# Substitutions in a minibinder against a YwqK family antitoxin

The surface this binder covers is built mostly from beta strands, where aromatic and aliphatic side chains lie among charged ones, with loops supplying further contacts. It belongs to a YwqK family antitoxin from an Alphaproteobacteria toxin-antitoxin system, and the sequence used may be a single domain. All structures and binding effects here are predicted by computer rather than measured at the bench.

Target: MKIKNLVFIILFLNSCSNEEVRQENLRYKEGIAYIIGTADPFTGKAISQKNGKFIITFENGLRDGKTERYWTNGRLRLREYYKLGKLDGLHEMFYANGQIEMKINYINDKITNTAEWYHSNGKLSKKSIYEDGKAISIECFDKLGTKYEPSKRGLCLN

Starting binder, 64 residues: MDYDLDEESLKWLFRLIIALEGAPNPEARKELYAEMKEVFKENGYEIDDDEELEKILEKYKEEM

Modelled complex:
């Protein structure tokens, strides 16, 4: 009775763990993350602080949920989402001043639908539509919000 | 690729390359180039020339 209850409590607590580890303590085997010296696929957050804070969320050894990277000034640099080890959801990057730099939608590791880039003043600078991982339209906007034609190479330089 | 970047560095480099494609002015591009050069430096490679970096980036874009 007591031994089974203890084992049941331990198993329940382990299945609900919100473990945090250093990224350097992870090893990969066939693309699955493990804490060094353990046999169970890692579930939790892996943290690095080498050049600003960097947090990766894992579920059963695969990236799943939010990944965040920070500027050394402590502001967010990158936020993106994974599902079963693949980019899936909104991918955002931010200027050091905290303004949005870029928003890209991903499904199953492919850019899809809209991708938007911004000037450091917060106004849209480029908008592209993607189909099957390829840009099929490009719109450029200057710092005042005025639309202009992209360069011959599809660049938005103003 | 001619450079042995760890997996996290490679993922980060691809993010910077995508950001570069919409960078609207020389200062934003220069900041991204500096971040990319730091990725290579952390992996033991010195890349000081922007034109050299741009050639390297074209090879990586072929994998995207």
């Amino acid at each position: 009775m007591k031994i089974k209850n203890l084992v049941f409590i331990i198993l329940f607590l382990n299945s609900c763990s919100n473990e945090e580890v250093r990224q350097e303590n992870l090893r990969y085997k066939e693309g699955i993350a493990y804490i060094i010296g353990t046999a169970d696929p890692f579930t939790g957050k892996a943290i690095s602080q080498k050049n600003g804070k960097f947090i990766i969320t894992f579920e059963n050894g695969l990236r799943d949920g939010k990944t965040e990277r920070y500027w050394t000034n402590g502001r967010l640099r990158l936020r993106e989402y994974y599902k079963l080890g693949k980019l899936d959801g909104l991918h955002e990057m931010f200027y050091a001043n905290g303004q949005i730099e870029m928003k890209i939608n991903y499904i199953n590791d492919k850019i899809t639908n809209t991708a938007e880039w911004y000037h450091s003043n917060g106004k849209l600078s480029k908008k592209s539509i993607y189909e099957d991982g390829k840009a099929i339209s490009i719109e450029c906007f200057d710092k005042l919000g005025t639309k202009y034609e992209p360069s011959k190479r599809g660049l938005c330089l103003n | 690729m001619d450079y042995d970047l760890d997996e996290e560095s490679l993922k980060w480099l691809f993010r910077l390359i995508i950001a570069l494609e919409g960078a609207p002015n020389p200062e934003a591009r220069k900041e991204l180039y500096a971040e990319m050069k730091e990725v290579f430096k952390e992996n033991g490679y010195e890349i000081d020339d922007d034109e050299e970096l741009e050639k390297i980036l074209e090879k990586y874009k072929e994998e995207m």

The binder's first helix makes most of the contacts. Its W12 rests against target R69, R77, L78 and M93, while its I18 meets target M102 and I104. The following loop and the second helix complete the interface. Each substitution is made in the working design, the best binder so far, and compared with it.

## Design 1: E8W

The E8W variant's predicted grip on the target is looser than before. In the first helix, glutamate lies against target F54 and forms a salt bridge with R63. Tryptophan instead contacts target Y28, I56 and R63, which apparently does not repay the lost charge pair and F54 contact.

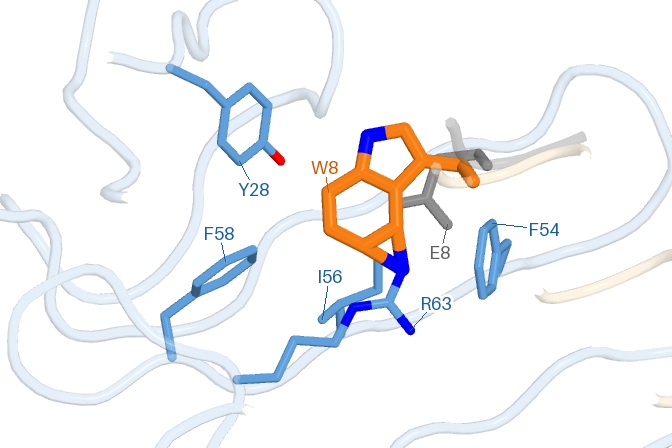
E8W beside target Y28, F54, I56 and R63, with the old side chain gray, the new one orange and target residues blue. Only one of the repeated predictions is pictured each time, with dashes for its possible hydrogen bonds; some don't hold up in repeat predictions, and the text doesn't count them.

## Design 2: L16Y

Under L16Y, the computed affinity moves downward. This first-helix leucine only grazes target R77 and M93, yet with tyrosine the binder cannot be placed reliably. A light contact need not mean there is room for a ring.

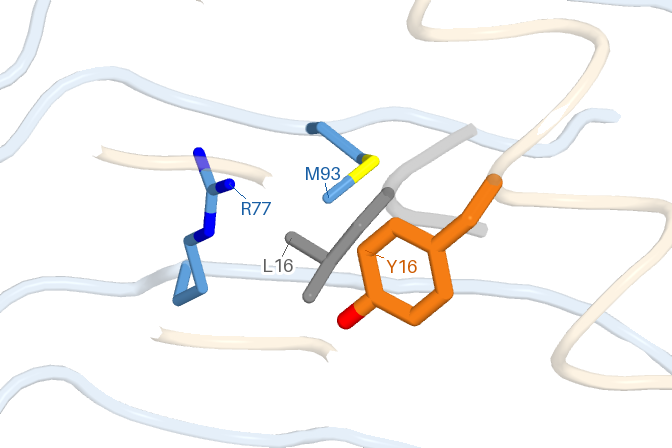
L16Y with target R77 and M93.

## Design 3: R15H

With R15H in place, predicted binding is weaker than for the working design. Arginine reaches from the first helix to pair with target E80, hydrogen-bond to Y82 and lean on L87 and H91. Histidine, shorter and usually neutral, probably cannot reproduce this network, and no dependable bound arrangement emerges.

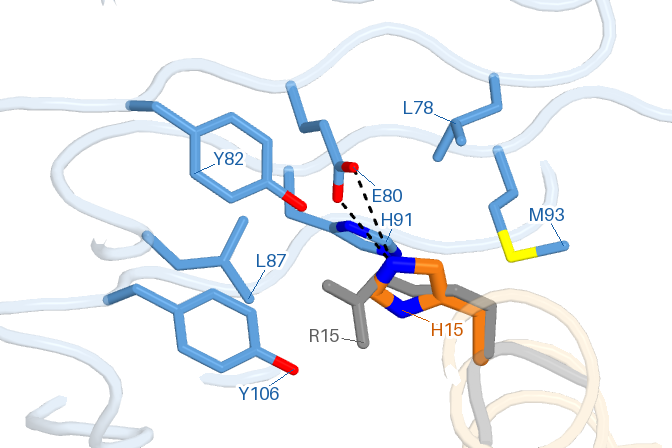
R15H with target E80, Y82, L87 and H91.

## Design 4: R29Y

Versus the working design, R29Y is predicted to bind about equally well. Both side chains merely brush target L157 from the second helix, suggesting a peripheral position. The starting sequence remains the working design.

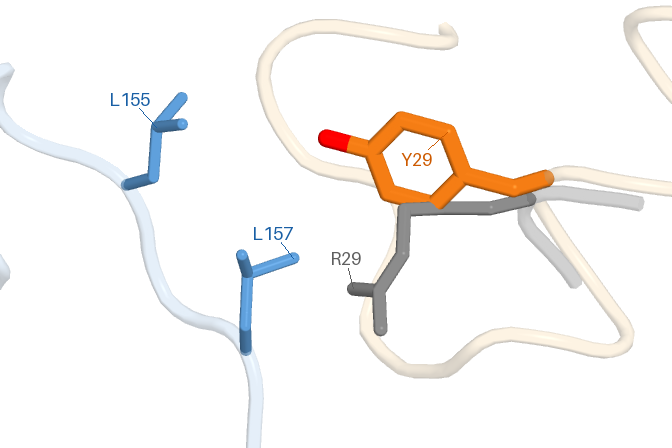
R29Y with target L155 and L157.

## Design 5: E7D

Consider E7D, which is predicted to improve binding. It shortens a first-helix side chain by one methylene and keeps the negative charge. Neither residue touches the target consistently, so the contacts do not explain the gain. E7D is carried forward.

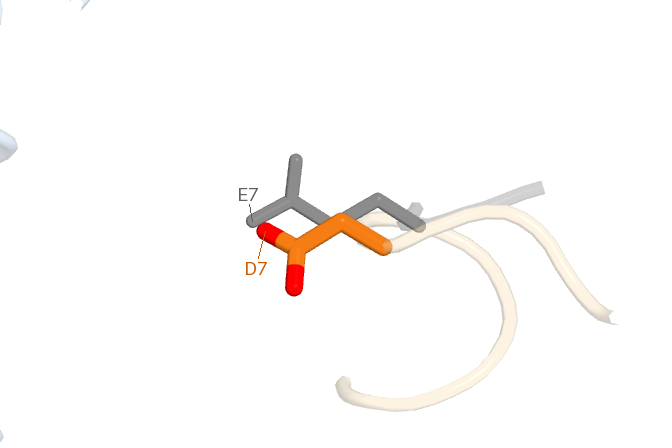
E7D, with no target residue near enough to draw.

## Design 6: R15S

The R15S variant's modelled grip is far tighter than before. Serine gives up arginine's links to target E80, Y82 and L87 and hydrogen-bonds to H91. Elsewhere, binder D7 gains a salt bridge with target R63, and binder K11 settles against target Y82.

A small polar residue may let the helix seat better than either arginine or histidine's rigid ring allows, so even a well-connected side chain can be worth replacing. The working design becomes E7D+R15S.

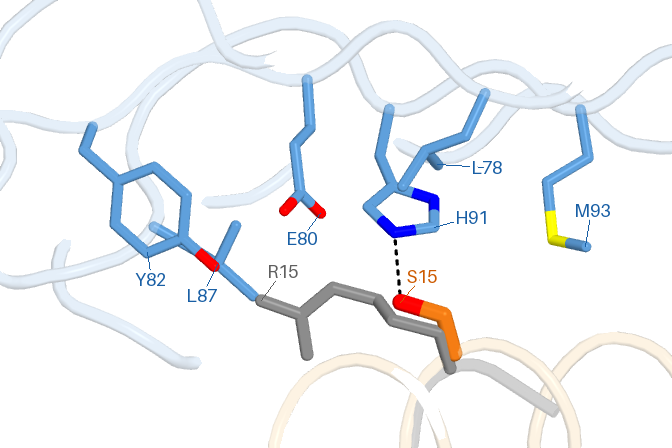
R15S with target E80, Y82, L87 and H91.

## Design 7: G22W

Under G22W, predicted affinity falls sharply. Glycine, at the end of the first helix, skims target W117, S125 and K126. Tryptophan presses against target I104, I111, W117 and Y130 and hydrogen-bonds to Y106, but the binder shifts and its I18 loses target M102. The added bulk seems to buy local contacts at the expense of the overall fit.

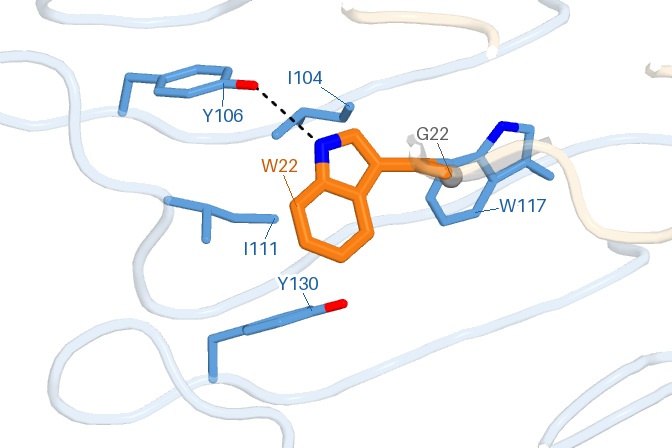
G22W with target I104, Y106, I111, W117 and Y130, the old binder overlaid on the new pose.

## Design 8: A23S

With A23S in place, computed binding is weaker. This loop residue trades a faint contact with target C156 for faint ones with Y95 and E101. Binder E21 swaps its backbone hydrogen bond to target K126 for a salt bridge, and binder D7 loses its bridge to target R63. The cost may lie in these wider adjustments.

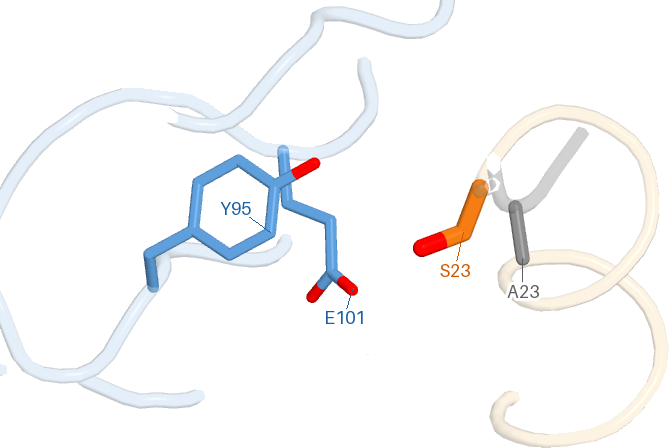
A23S with target Y95 and E101.

## Design 9: P24I

Versus the working design, P24I is expected to bind much worse. The loop proline sits against target H119, whereas isoleucine hardly reaches target Y95, and the bridge from binder D7 to target R63 disappears. Proline restricts the backbone, so it may shape the loop as well as supply a contact.

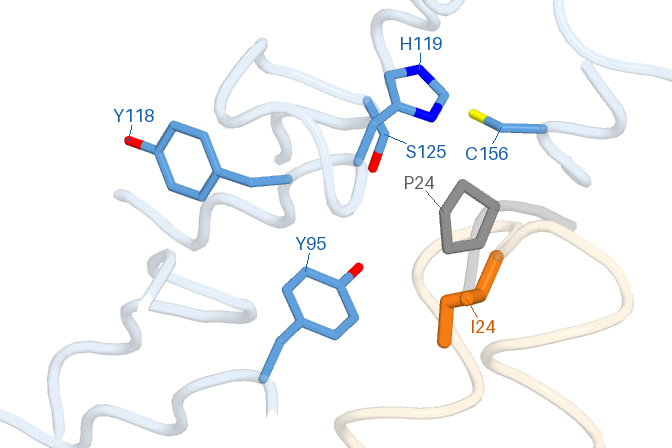
P24I with target Y95, H119 and S125.

## Design 10: E35V

Consider E35V, which greatly worsens predicted binding. From the second helix, glutamate lies against target W71 and pairs with R77. Valine, short and uncharged, keeps no lasting contact, and binder D7 and E8 also lose their salt bridges. This suggests that E35 helps anchor the whole binder.

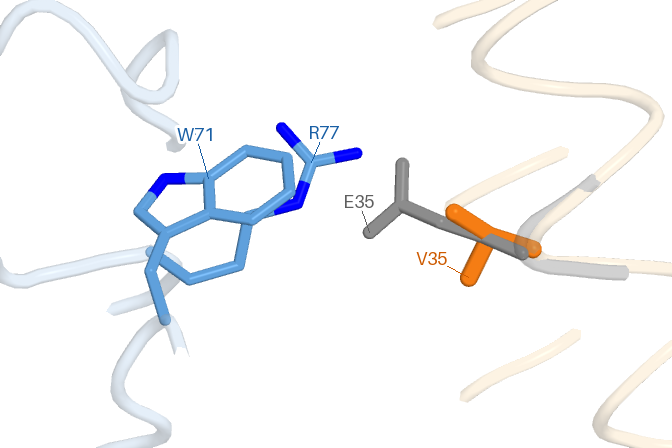
E35V with target W71 and R77.

## Design 11: I18E

The I18E variant's predicted grip is far looser. Isoleucine covers target M102 and I104, with a backbone hydrogen bond to W117. With glutamate, the binder's placement becomes uncertain, plausibly because burying a charge against nonpolar side chains is costly.

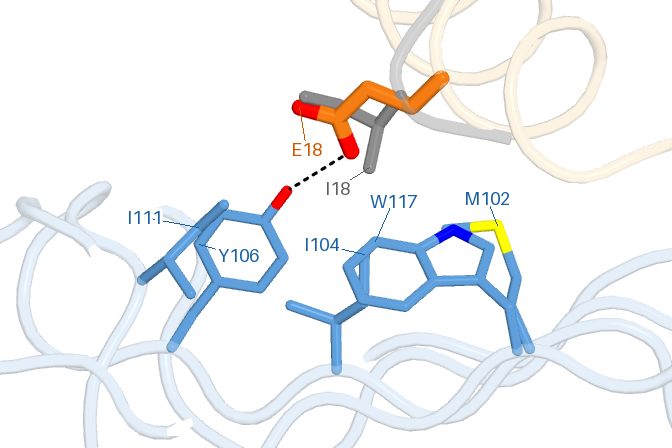
I18E with target M102, I104 and W117.

## Design 12: E35H

Under E35H, modelled affinity drops steeply. No trustworthy complex emerges to show what replaces glutamate's contacts with target W71 and R77. Histidine is polar but offers arginine no negative charge, so polarity alone appears insufficient.

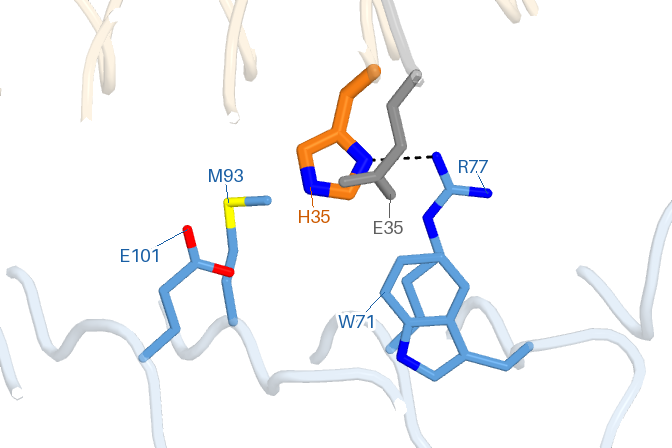
E35H with target W71, R77, M93 and E101.

## Design 13: P24L

With P24L in place, predicted binding is far weaker. Leucine leaves proline's partner, target H119, for C156, L157 and N158 at the end of the target chain, and binder D7 again loses its salt bridge. Two aliphatic replacements now fare badly despite different contacts, supporting a role for proline's shape.

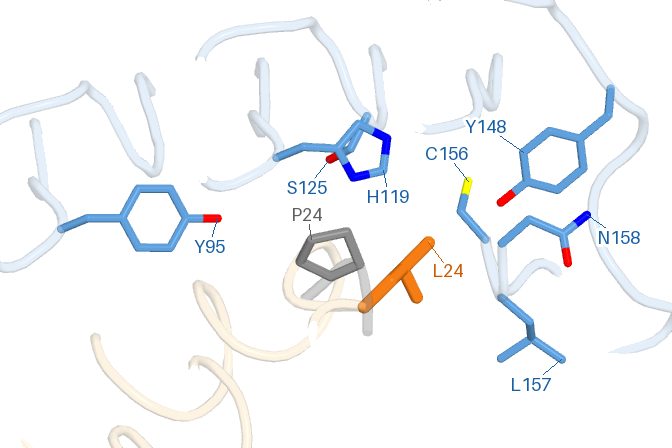
P24L with target H119, C156, L157 and N158.

## Design 14: E8I

Versus the working design, E8I is predicted to bind better. By this stage, glutamate touches target F54 and pairs with R69. Isoleucine gives up that salt bridge and nestles against target Q23, F54 and I56, while binder E42 gains a hydrogen bond to the backbone of target N51.

A compact nonpolar group seems to suit this patch. Tryptophan, tried in the starting sequence, may have been too large to keep target F54. The working design becomes E7D+E8I+R15S.

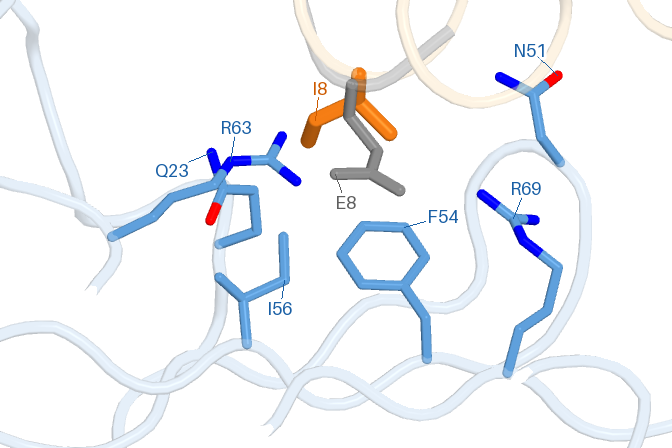
E8I with target Q23, F54, I56 and R69.

## Design 15: D7P

Consider D7P, which leaves predicted binding about the same. Proline exchanges the salt bridge with target R63 for contact with target Y28. Binder E31 gains target W71, while other contacts lapse, including binder I18 with target I104. Gains and losses may cancel, and D7 stays.

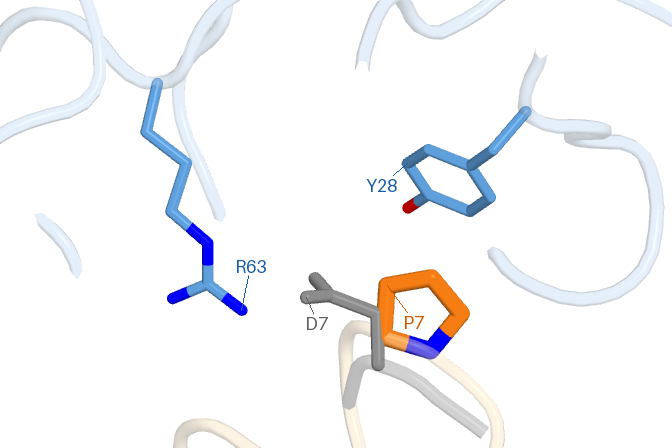
D7P with target Y28 and R63.

## Design 16: L16F

The L16F variant's computed grip is much looser than before. Leucine lightly touches target R77 and M93, whereas phenylalanine, like tyrosine, leaves the binding geometry unresolved. Since phenylalanine lacks a hydroxyl, the ring's bulk is the likelier shared problem.

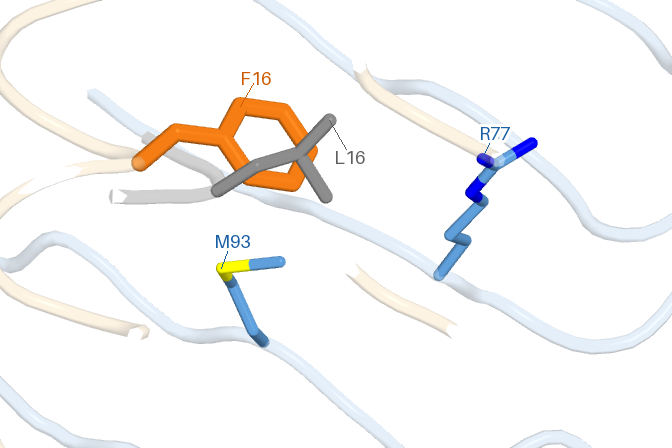
L16F with target R77 and M93.

## Design 17: E35F

Under E35F, predicted affinity moves far downward. An aromatic ring could in principle stack on glutamate's partners, target W71 and R77, but no convincing complex results. As with valine and histidine, the missing negative charge is a likely cause.

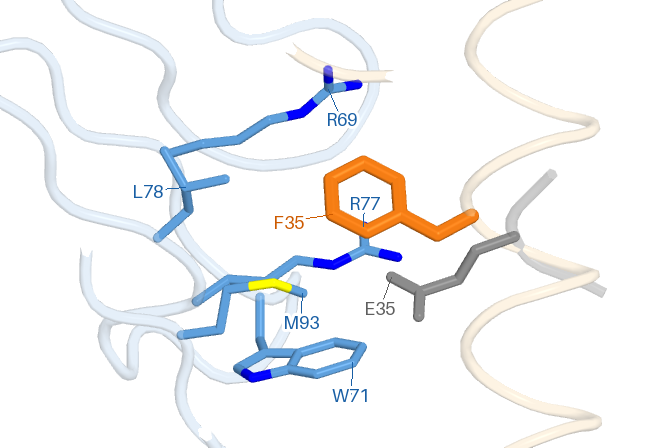
E35F with target R69, W71 and R77.

## The final design: E7D+E8I+R15S

The best overall is design 14, predicted to bind far better than the starting binder, with a confidently modelled interface.

Final sequence: MDYDLDDISLKWLFSLIIALEGAPNPEARKELYAEMKEVFKENGYEIDDDEELEKILEKYKEEM

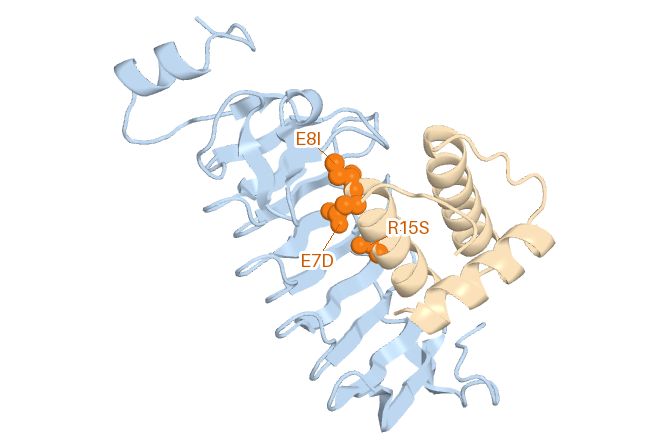
The whole final complex, with the target pale blue, the binder pale orange and the E7D+E8I+R15S side chains as orange spheres.

## What this target wants from a binder

The predictions favor a first helix that lays nonpolar side chains on the target's strands: a compact I8 on target F54 and I56, and I18 on target M102 and I104. Binder W12 and A19 both meet target M93, though neither is tested by substitution. Position 15 does best with a small polar serine facing target H91. At position 7, aspartate pairs with target R63, but proline serves about as well.

Beyond that helix, the predictions favor proline at binder position 24, against target H119, and glutamate at 35, against target W71 and R77. They disfavor aromatic rings at binder position 16, tryptophan at 8 or 22, histidine at 15, a negative charge at 18 and serine at 23. Across these designs, how well the whole binder sits appears to matter more than how many contacts any one side chain makes.